An exposed isoleucine sits near the end of a helix in our target, with an arginine one turn before it and an asparagine next door. The target is a ParE-like toxin domain protein from a bacterial type II toxin-antitoxin system, and the binder is an 83-residue minibinder. All the structures and binding effects here are computed, and none is measured in a laboratory.

Target sequence: MTRIAEVIQAPVFEKQKKKLHKQDIKNLDTAVRTIINNPVAGDMKKGDLQGIRVYKYKSNDRQILLAYKVSDSTLFLYAFGSHENFYRDLKKYLQK

Starting binder: DYLFVLIGSVDQNDYEGYTIFKVVPISEKDFLELFNLAKKYEEKPSEELKEKMREILKRVSGGLEAKAFIIFKGDNPIYTELQ

Modelled complex:
Amino acid sequence: MTRIAEVIQAPVFEKQKKKLHKQDIKNLDTAVRTIINNPVAGDMKKGDLQGIRVYKYKSNDRQILLAYKVSDSTLFLYAFGSHENFYRDLKKYLQK
Amino acid sequence: DYLFVLIGSVDQNDYEGYTIFKVVPISEKDFLELFNLAKKYEEKPSEELKEKMREILKRVSGGLEAKAFIIFKGDNPIYTELQ
Repeated sequence: MTRIAEVIQAPVFEKQKKKLHKQDIKNLDTAVRTIINNPVAGDMKKGDLQGIRVYKYKSNDRQILLAYKVSDSTLFLYAFGSHENFYRDLKKYLQK
Repeated sequence: DYLFVLIGSVDQNDYEGYTIFKVVPISEKDFLELFNLAKKYEEKPSEELKEKMREILKRVSGGLEAKAFIIFKGDNPIYTELQ
């Protein structure tokens, strides 16, 4: 079992987080804590998103998807969002 | 599961919006002390409280100069800026 030693937030993730109300930030940070304790919690994706895991959690009765990757002992946080826009925005980000 | 704190260090270069936190394991005794200081600071910020928190964070991290940290108690994380 590999413990996470470092967390790196991508610019898109940071920008999204800054727009959240405080309660939603707390829910997001709680989800990150869960991933640090269990890095395989998210579903591994295929195809264009190979290597990316997506963790689902509830915030204010909405399902939020959080995209991340683990490489060695580093947790990379890429983006989060509701299902409606999530994968479209994630694919755009990763193509750059 | 284990107790940890996320520390953003002044010694690390931020690259164009990327933000880096070190994941630092912490004892229960140090966790409770740090959490109580963070709560007090939320209520009434002061330079004295900042310095106390900086000293604990430096000790538990083996020398990091913290610019911010996140500490978790239940479903109530506290984010604190120390600059």

That isoleucine is I36, and the binder's first strand lies against it. The binder's second strand pairs backbone to backbone with the target's A5, V7 and Q9, while its third and fourth strands face the helix around K26, D29 and R33. Each mutant is compared with the parent sequence, meaning the best design up to that point.

We begin with Y18->F. On the binder's second strand, Y18 rests against the target's I8, A10 and P11 and hydrogen-bonds to its Y93. Under this mutation, predicted binding is far worse, and the binder can no longer be placed with confidence. Only the hydroxyl is removed, so the bond to Y93 may help hold the starting design in position.

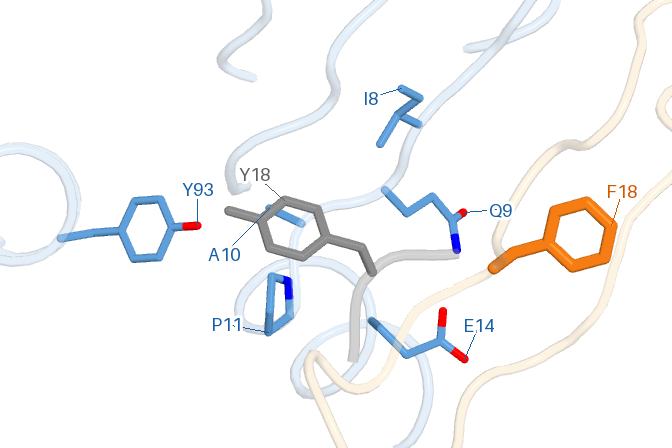
Y18->F laid onto the parent's pose near the target's I8, P11 and Y93, with the old side chain gray, the new one orange and target residues blue. The close-ups each come from a single predicted structure, whose polar contacts are dashed; the text counts only contacts that most of the models share.

D1->E/F4->L alters the binder's N-terminal loop, where D1 touches the target's N37, and its first strand, where F4 lies against the target's R33 and I36. If this pair is tested, it should come out far behind the parent sequence. No reliable pose emerges. Leucine may cover the helix less well than a flat ring does, but the two mutations cannot be separated.

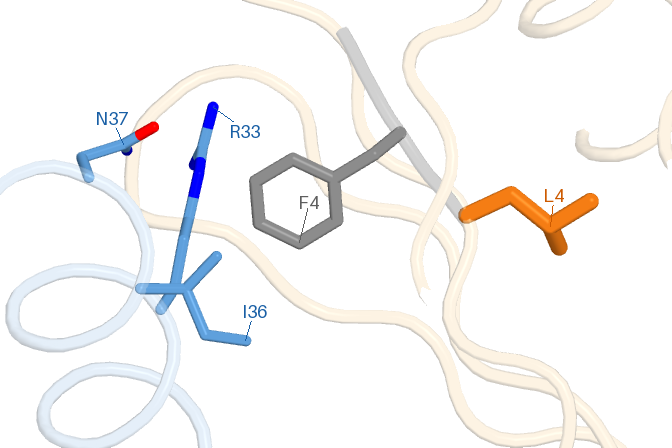
F4->L laid onto the parent's pose, beside the target's R33, I36 and N37.

I20->N falls on the binder's second strand, where isoleucine packs against the target's E6 and I8. With this mutation, the binder is expected to bind much less tightly. The pose shifts, and N20 finds no lasting contact with the target. Asparagine lacks the branched beta carbon that favors an extended backbone, and its amide is a poor partner for I8, so both strand pairing and packing probably suffer.

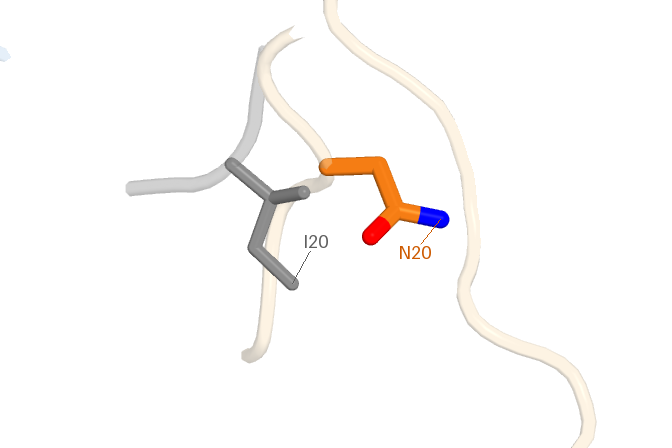
I20->N with the parent binder laid onto the mutant's pose, where no target residue is near enough to be drawn.

Next door is F21->H, at a binder residue whose backbone hydrogen-bonds to that of the target's V7. If you make this mutation, predicted binding drops sharply, and the model settles on no dependable arrangement. Histidine could form the same backbone bond, so the contacts do not explain the loss. Perhaps the nonpolar ring helps support the binder's own sheet.

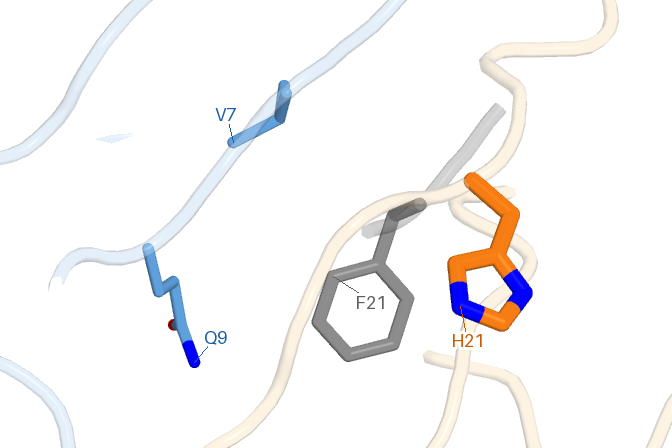
F21->H laid onto the parent's pose, with the target's V7 and Q9.

F4->K/L6->Y replaces both first-strand binder residues that touch the target's I36, with F4 also reaching R33. This variant shows much poorer binding in the prediction, and its placement is uncertain. Lysine would bring a positive charge close to R33, and tyrosine needs more room than leucine. Either could be responsible, or both.

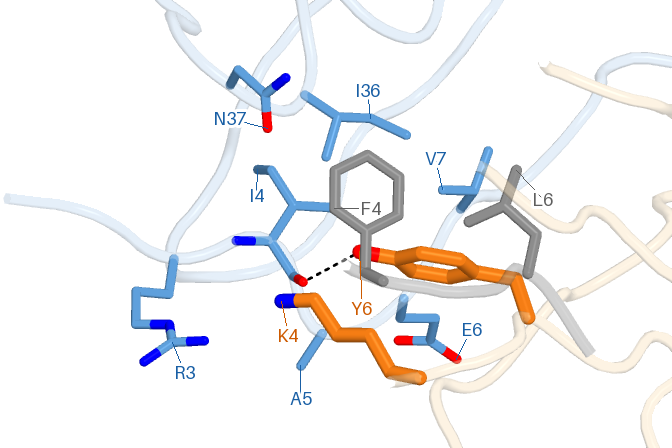
F4->K/L6->Y with the target's R3 through V7, I36 and N37.

On the binder's third strand, F72->T replaces a ring that lies across the target's D29 and R33. The mutation weakens computed binding. T72 still touches R33 but no longer reaches D29, and the binder's N76 loses its hydrogen bond to the target's K26. A broad side chain seems useful here for spanning a turn of the helix.

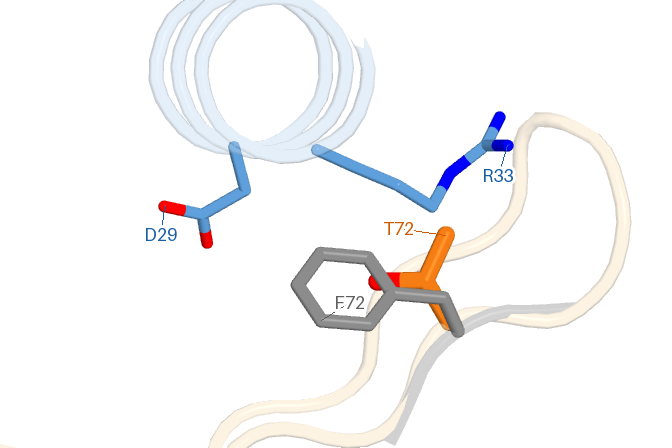
F72->T beside the target's D29 and R33.

Y18->W/T19->Q returns to the binder's second strand. Y18 has its contacts with the target's I8, A10, P11 and Y93, while T19 pairs with the backbone of Q9 and hydrogen-bonds to E14. Under these mutations, modelled binding is worse.

W18 keeps the packing and extends it to the target's Q9, F76 and Y78, but makes no bond to Y93. Q19 retains threonine's bonds and also leans on E14, and the binder's F21 now touches Q9. The extra contact evidently does not pay. Losing the tyrosine hydroxyl would fit the Y18->F result, though glutamine may share the blame.

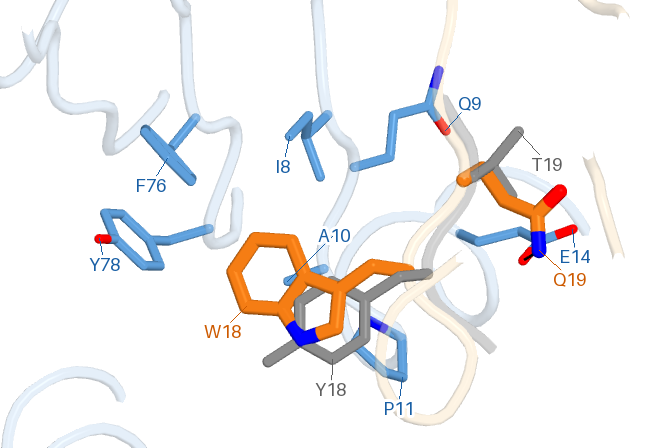
Y18->W/T19->Q among the target's I8 through P11, E14, F76 and Y78.

L6->F changes only the first-strand leucine of the binder that touches the target's I36. If tested, it should rank well below the parent sequence, with no trustworthy pose. Phenylalanine is just as hydrophobic, so shape is the likelier problem. Together with the earlier mutant carrying tyrosine here, this suggests a space too tight for a ring.

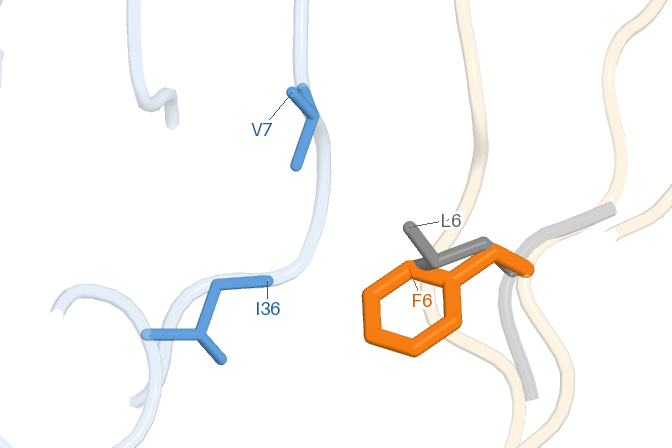
L6->F near the target's V7 and I36.

P77->A lies in the binder's fourth strand, where proline presses against the target's K26 and D29. With alanine there, the binder is expected to bind more tightly, and this mutant becomes the parent sequence.

A77 stays against D29 and makes a backbone hydrogen bond to K26. Elsewhere, the binder's E42 forms a salt bridge with K26, its I70 meets D29, and its F21 touches Q9. Proline constrains the backbone and fits poorly into a regular strand, so removing it plausibly lets this side of the binder settle against the helix.

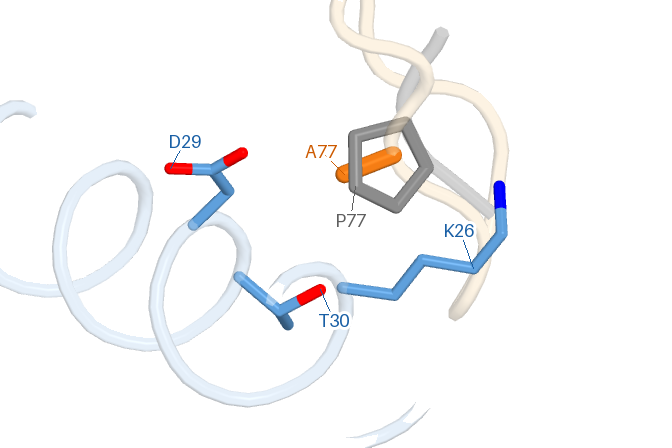
P77->A with the target's K26, D29 and T30.

Y2->F removes a hydroxyl from the binder's N-terminal loop, where the tyrosine ring lies against the target's R3. If you make it, predicted binding goes down. F2 still lies against R3, so the contacts offer no explanation.

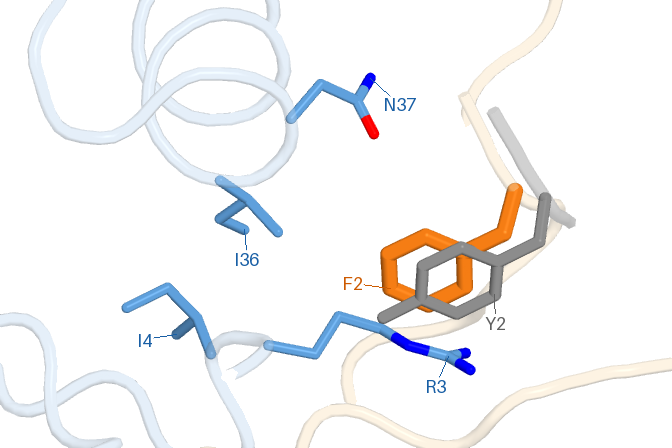
Y2->F among the target's R3, I4, I36 and N37.

D1->A trims the binder's first residue, which touches the target's N37. This variant shows essentially unchanged binding in the calculation, and it is not carried forward. A1 only grazes N37, so that contact appears to matter little. This makes leucine the likelier culprit in D1->E/F4->L, without proving it.

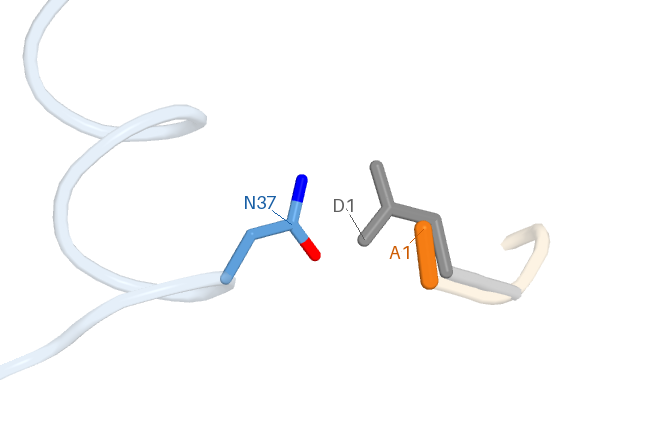
D1->A beside the target's N37.

F4->Y/N76->D acts at opposite ends of the target helix. In the current parent sequence, the binder's F4 rests on the target's I36, and its fourth-strand N76 hydrogen-bonds to the target's K26. The pair strengthens predicted binding and joins A77 in a new parent sequence.

Y4 keeps a ring on I36 and adds a hydrogen bond to N37, which the binder's D1 no longer touches. D76 turns the hydrogen bond with K26 into a salt bridge. Each mutation adds a suitable polar group while preserving the original shape, but we cannot divide the credit between them.

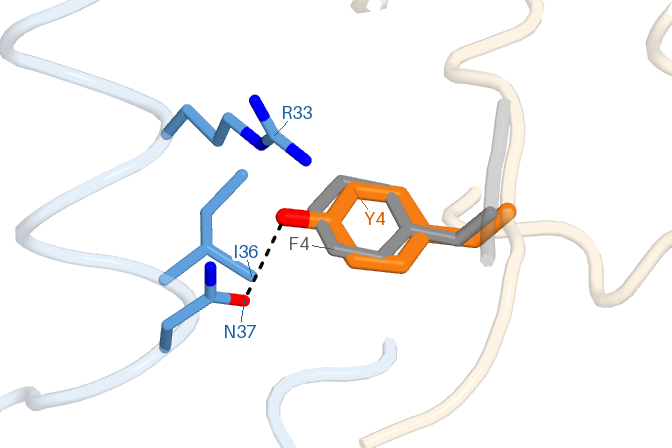
F4->Y with the target's R33, I36 and N37.

Y2->F/Y4->F takes the hydroxyls off the binder's Y2, which lies against the target's R3, and Y4, which touches I36 and bonds to N37. Under these mutations, computed binding is worse.

F2 stays on R3, while F4 packs against R33 and I36 without the bond to N37. The binder's D1 returns to N37, and its E42 gains a salt bridge to the target's K22. The missing hydrogen bond is a reasonable suspect, but Y2->F was unfavorable alone in an earlier parent, so this does not isolate position 4.

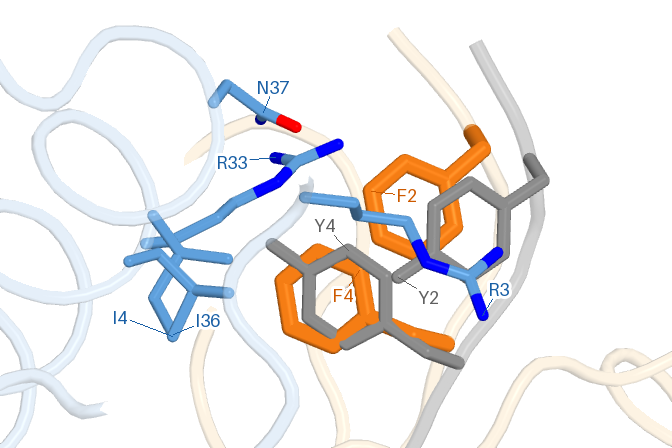
Y2->F/Y4->F with the target's R3, I4, R33, I36 and N37.

Y2->F/I20->T combines the same loop mutation, beside the target's R3, with a change to the binder's isoleucine over the target's E6 and I8. If tested, it should come out about level with the parent sequence, which we keep. Both new side chains retain the old contacts. Any cost of Y2->F therefore seems to depend on its context.

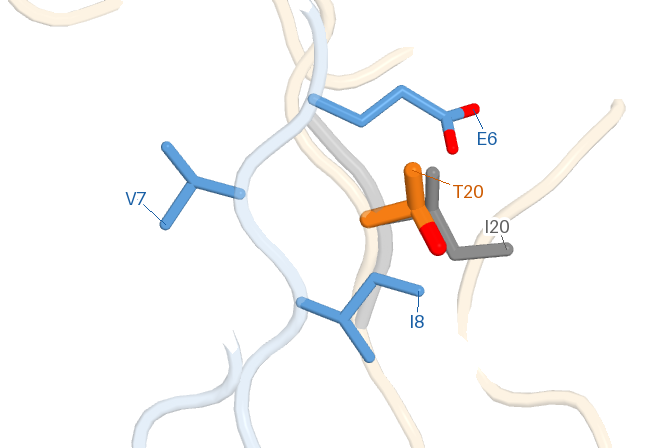
I20->T as part of the double mutant, with the target's E6, V7 and I8.

I20->T on its own isolates that second-strand position over the target's E6 and I8. With it, the binder is expected to bind about as tightly, and the parent sequence stands. T20 touches I8, though no longer E6. Threonine shares isoleucine's beta branch and keeps a methyl group, which may be why it is tolerated where asparagine, in the starting design, was not.

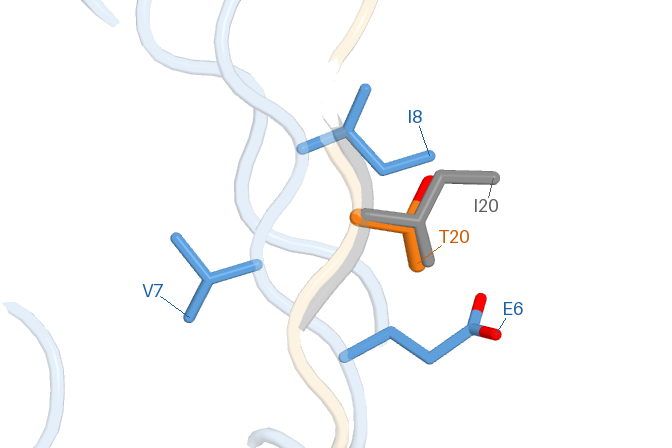
I20->T alone, with the target's E6, V7 and I8.

T19->S removes a methyl group from the binder residue that pairs with the backbone of the target's Q9 and hydrogen-bonds to E14. If you make it, predicted binding stays about where it is, and we retain threonine. S19 preserves both interactions, suggesting that the methyl contributes little.

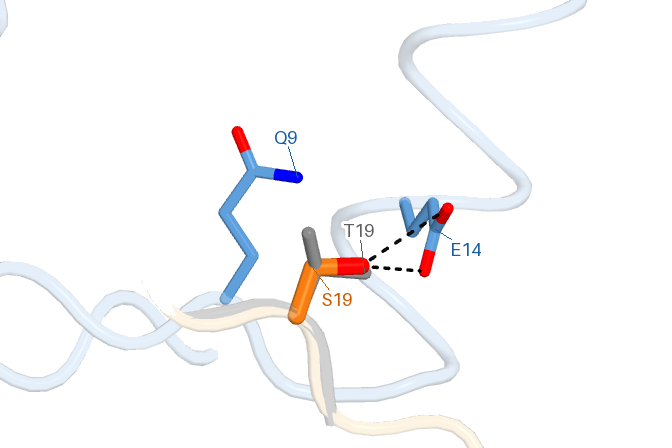
T19->S beside the target's Q9 and E14.

The best design overall carries F4->Y/N76->D/P77->A. It has a confidently modelled interface and is predicted to bind far better than the starting binder.

Final binder: DYLYVLIGSVDQNDYEGYTIFKVVPISEKDFLELFNLAKKYEEKPSEELKEKMREILKRVSGGLEAKAFIIFKGDDAIYTELQ

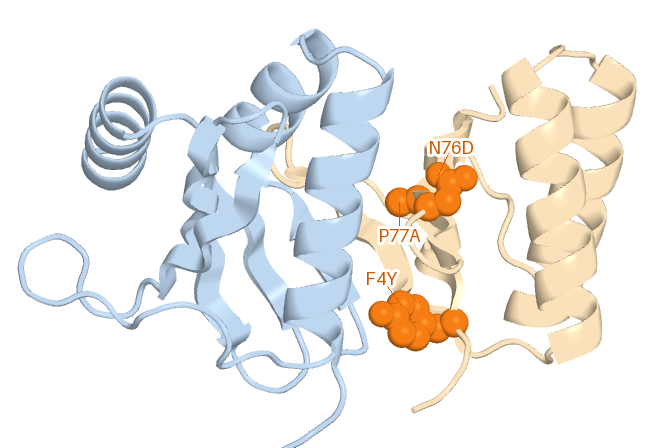
The whole final complex, with the target pale blue, the binder pale orange and the side chains that differ from the start as orange spheres.

Along the target's A5 to Q9 stretch, the predictions favor a well-formed partner strand, with the binder's T19, F21 and V23 supplying the backbone bonds. Position 19 can be threonine or serine, either of which bonds to the target's E14. Position 20 suits a beta-branched residue against the target's I8, and position 21 does much better with phenylalanine than histidine. Tyrosine is preferred at 18, over the target's A10 and P11, although its bond to Y93 is absent from the final model and the reason remains uncertain.

Around the target's I36, the predictions favor leucine at binder position 6 and an aromatic residue at 4, with tyrosine able to reach N37 as well. Position 1 tolerates alanine, while tyrosine is the safer choice at 2, against the target's R3. Farther along the helix, they favor a broad ring at binder position 72 across the target's D29 and R33, and alanine at 77. The best design also meets the target's K26 with acidic side chains, the binder's E42 and D76. The choices to avoid, on these calculations, are a ring at 6, asparagine at 20, a short polar residue at 72 and proline at 77.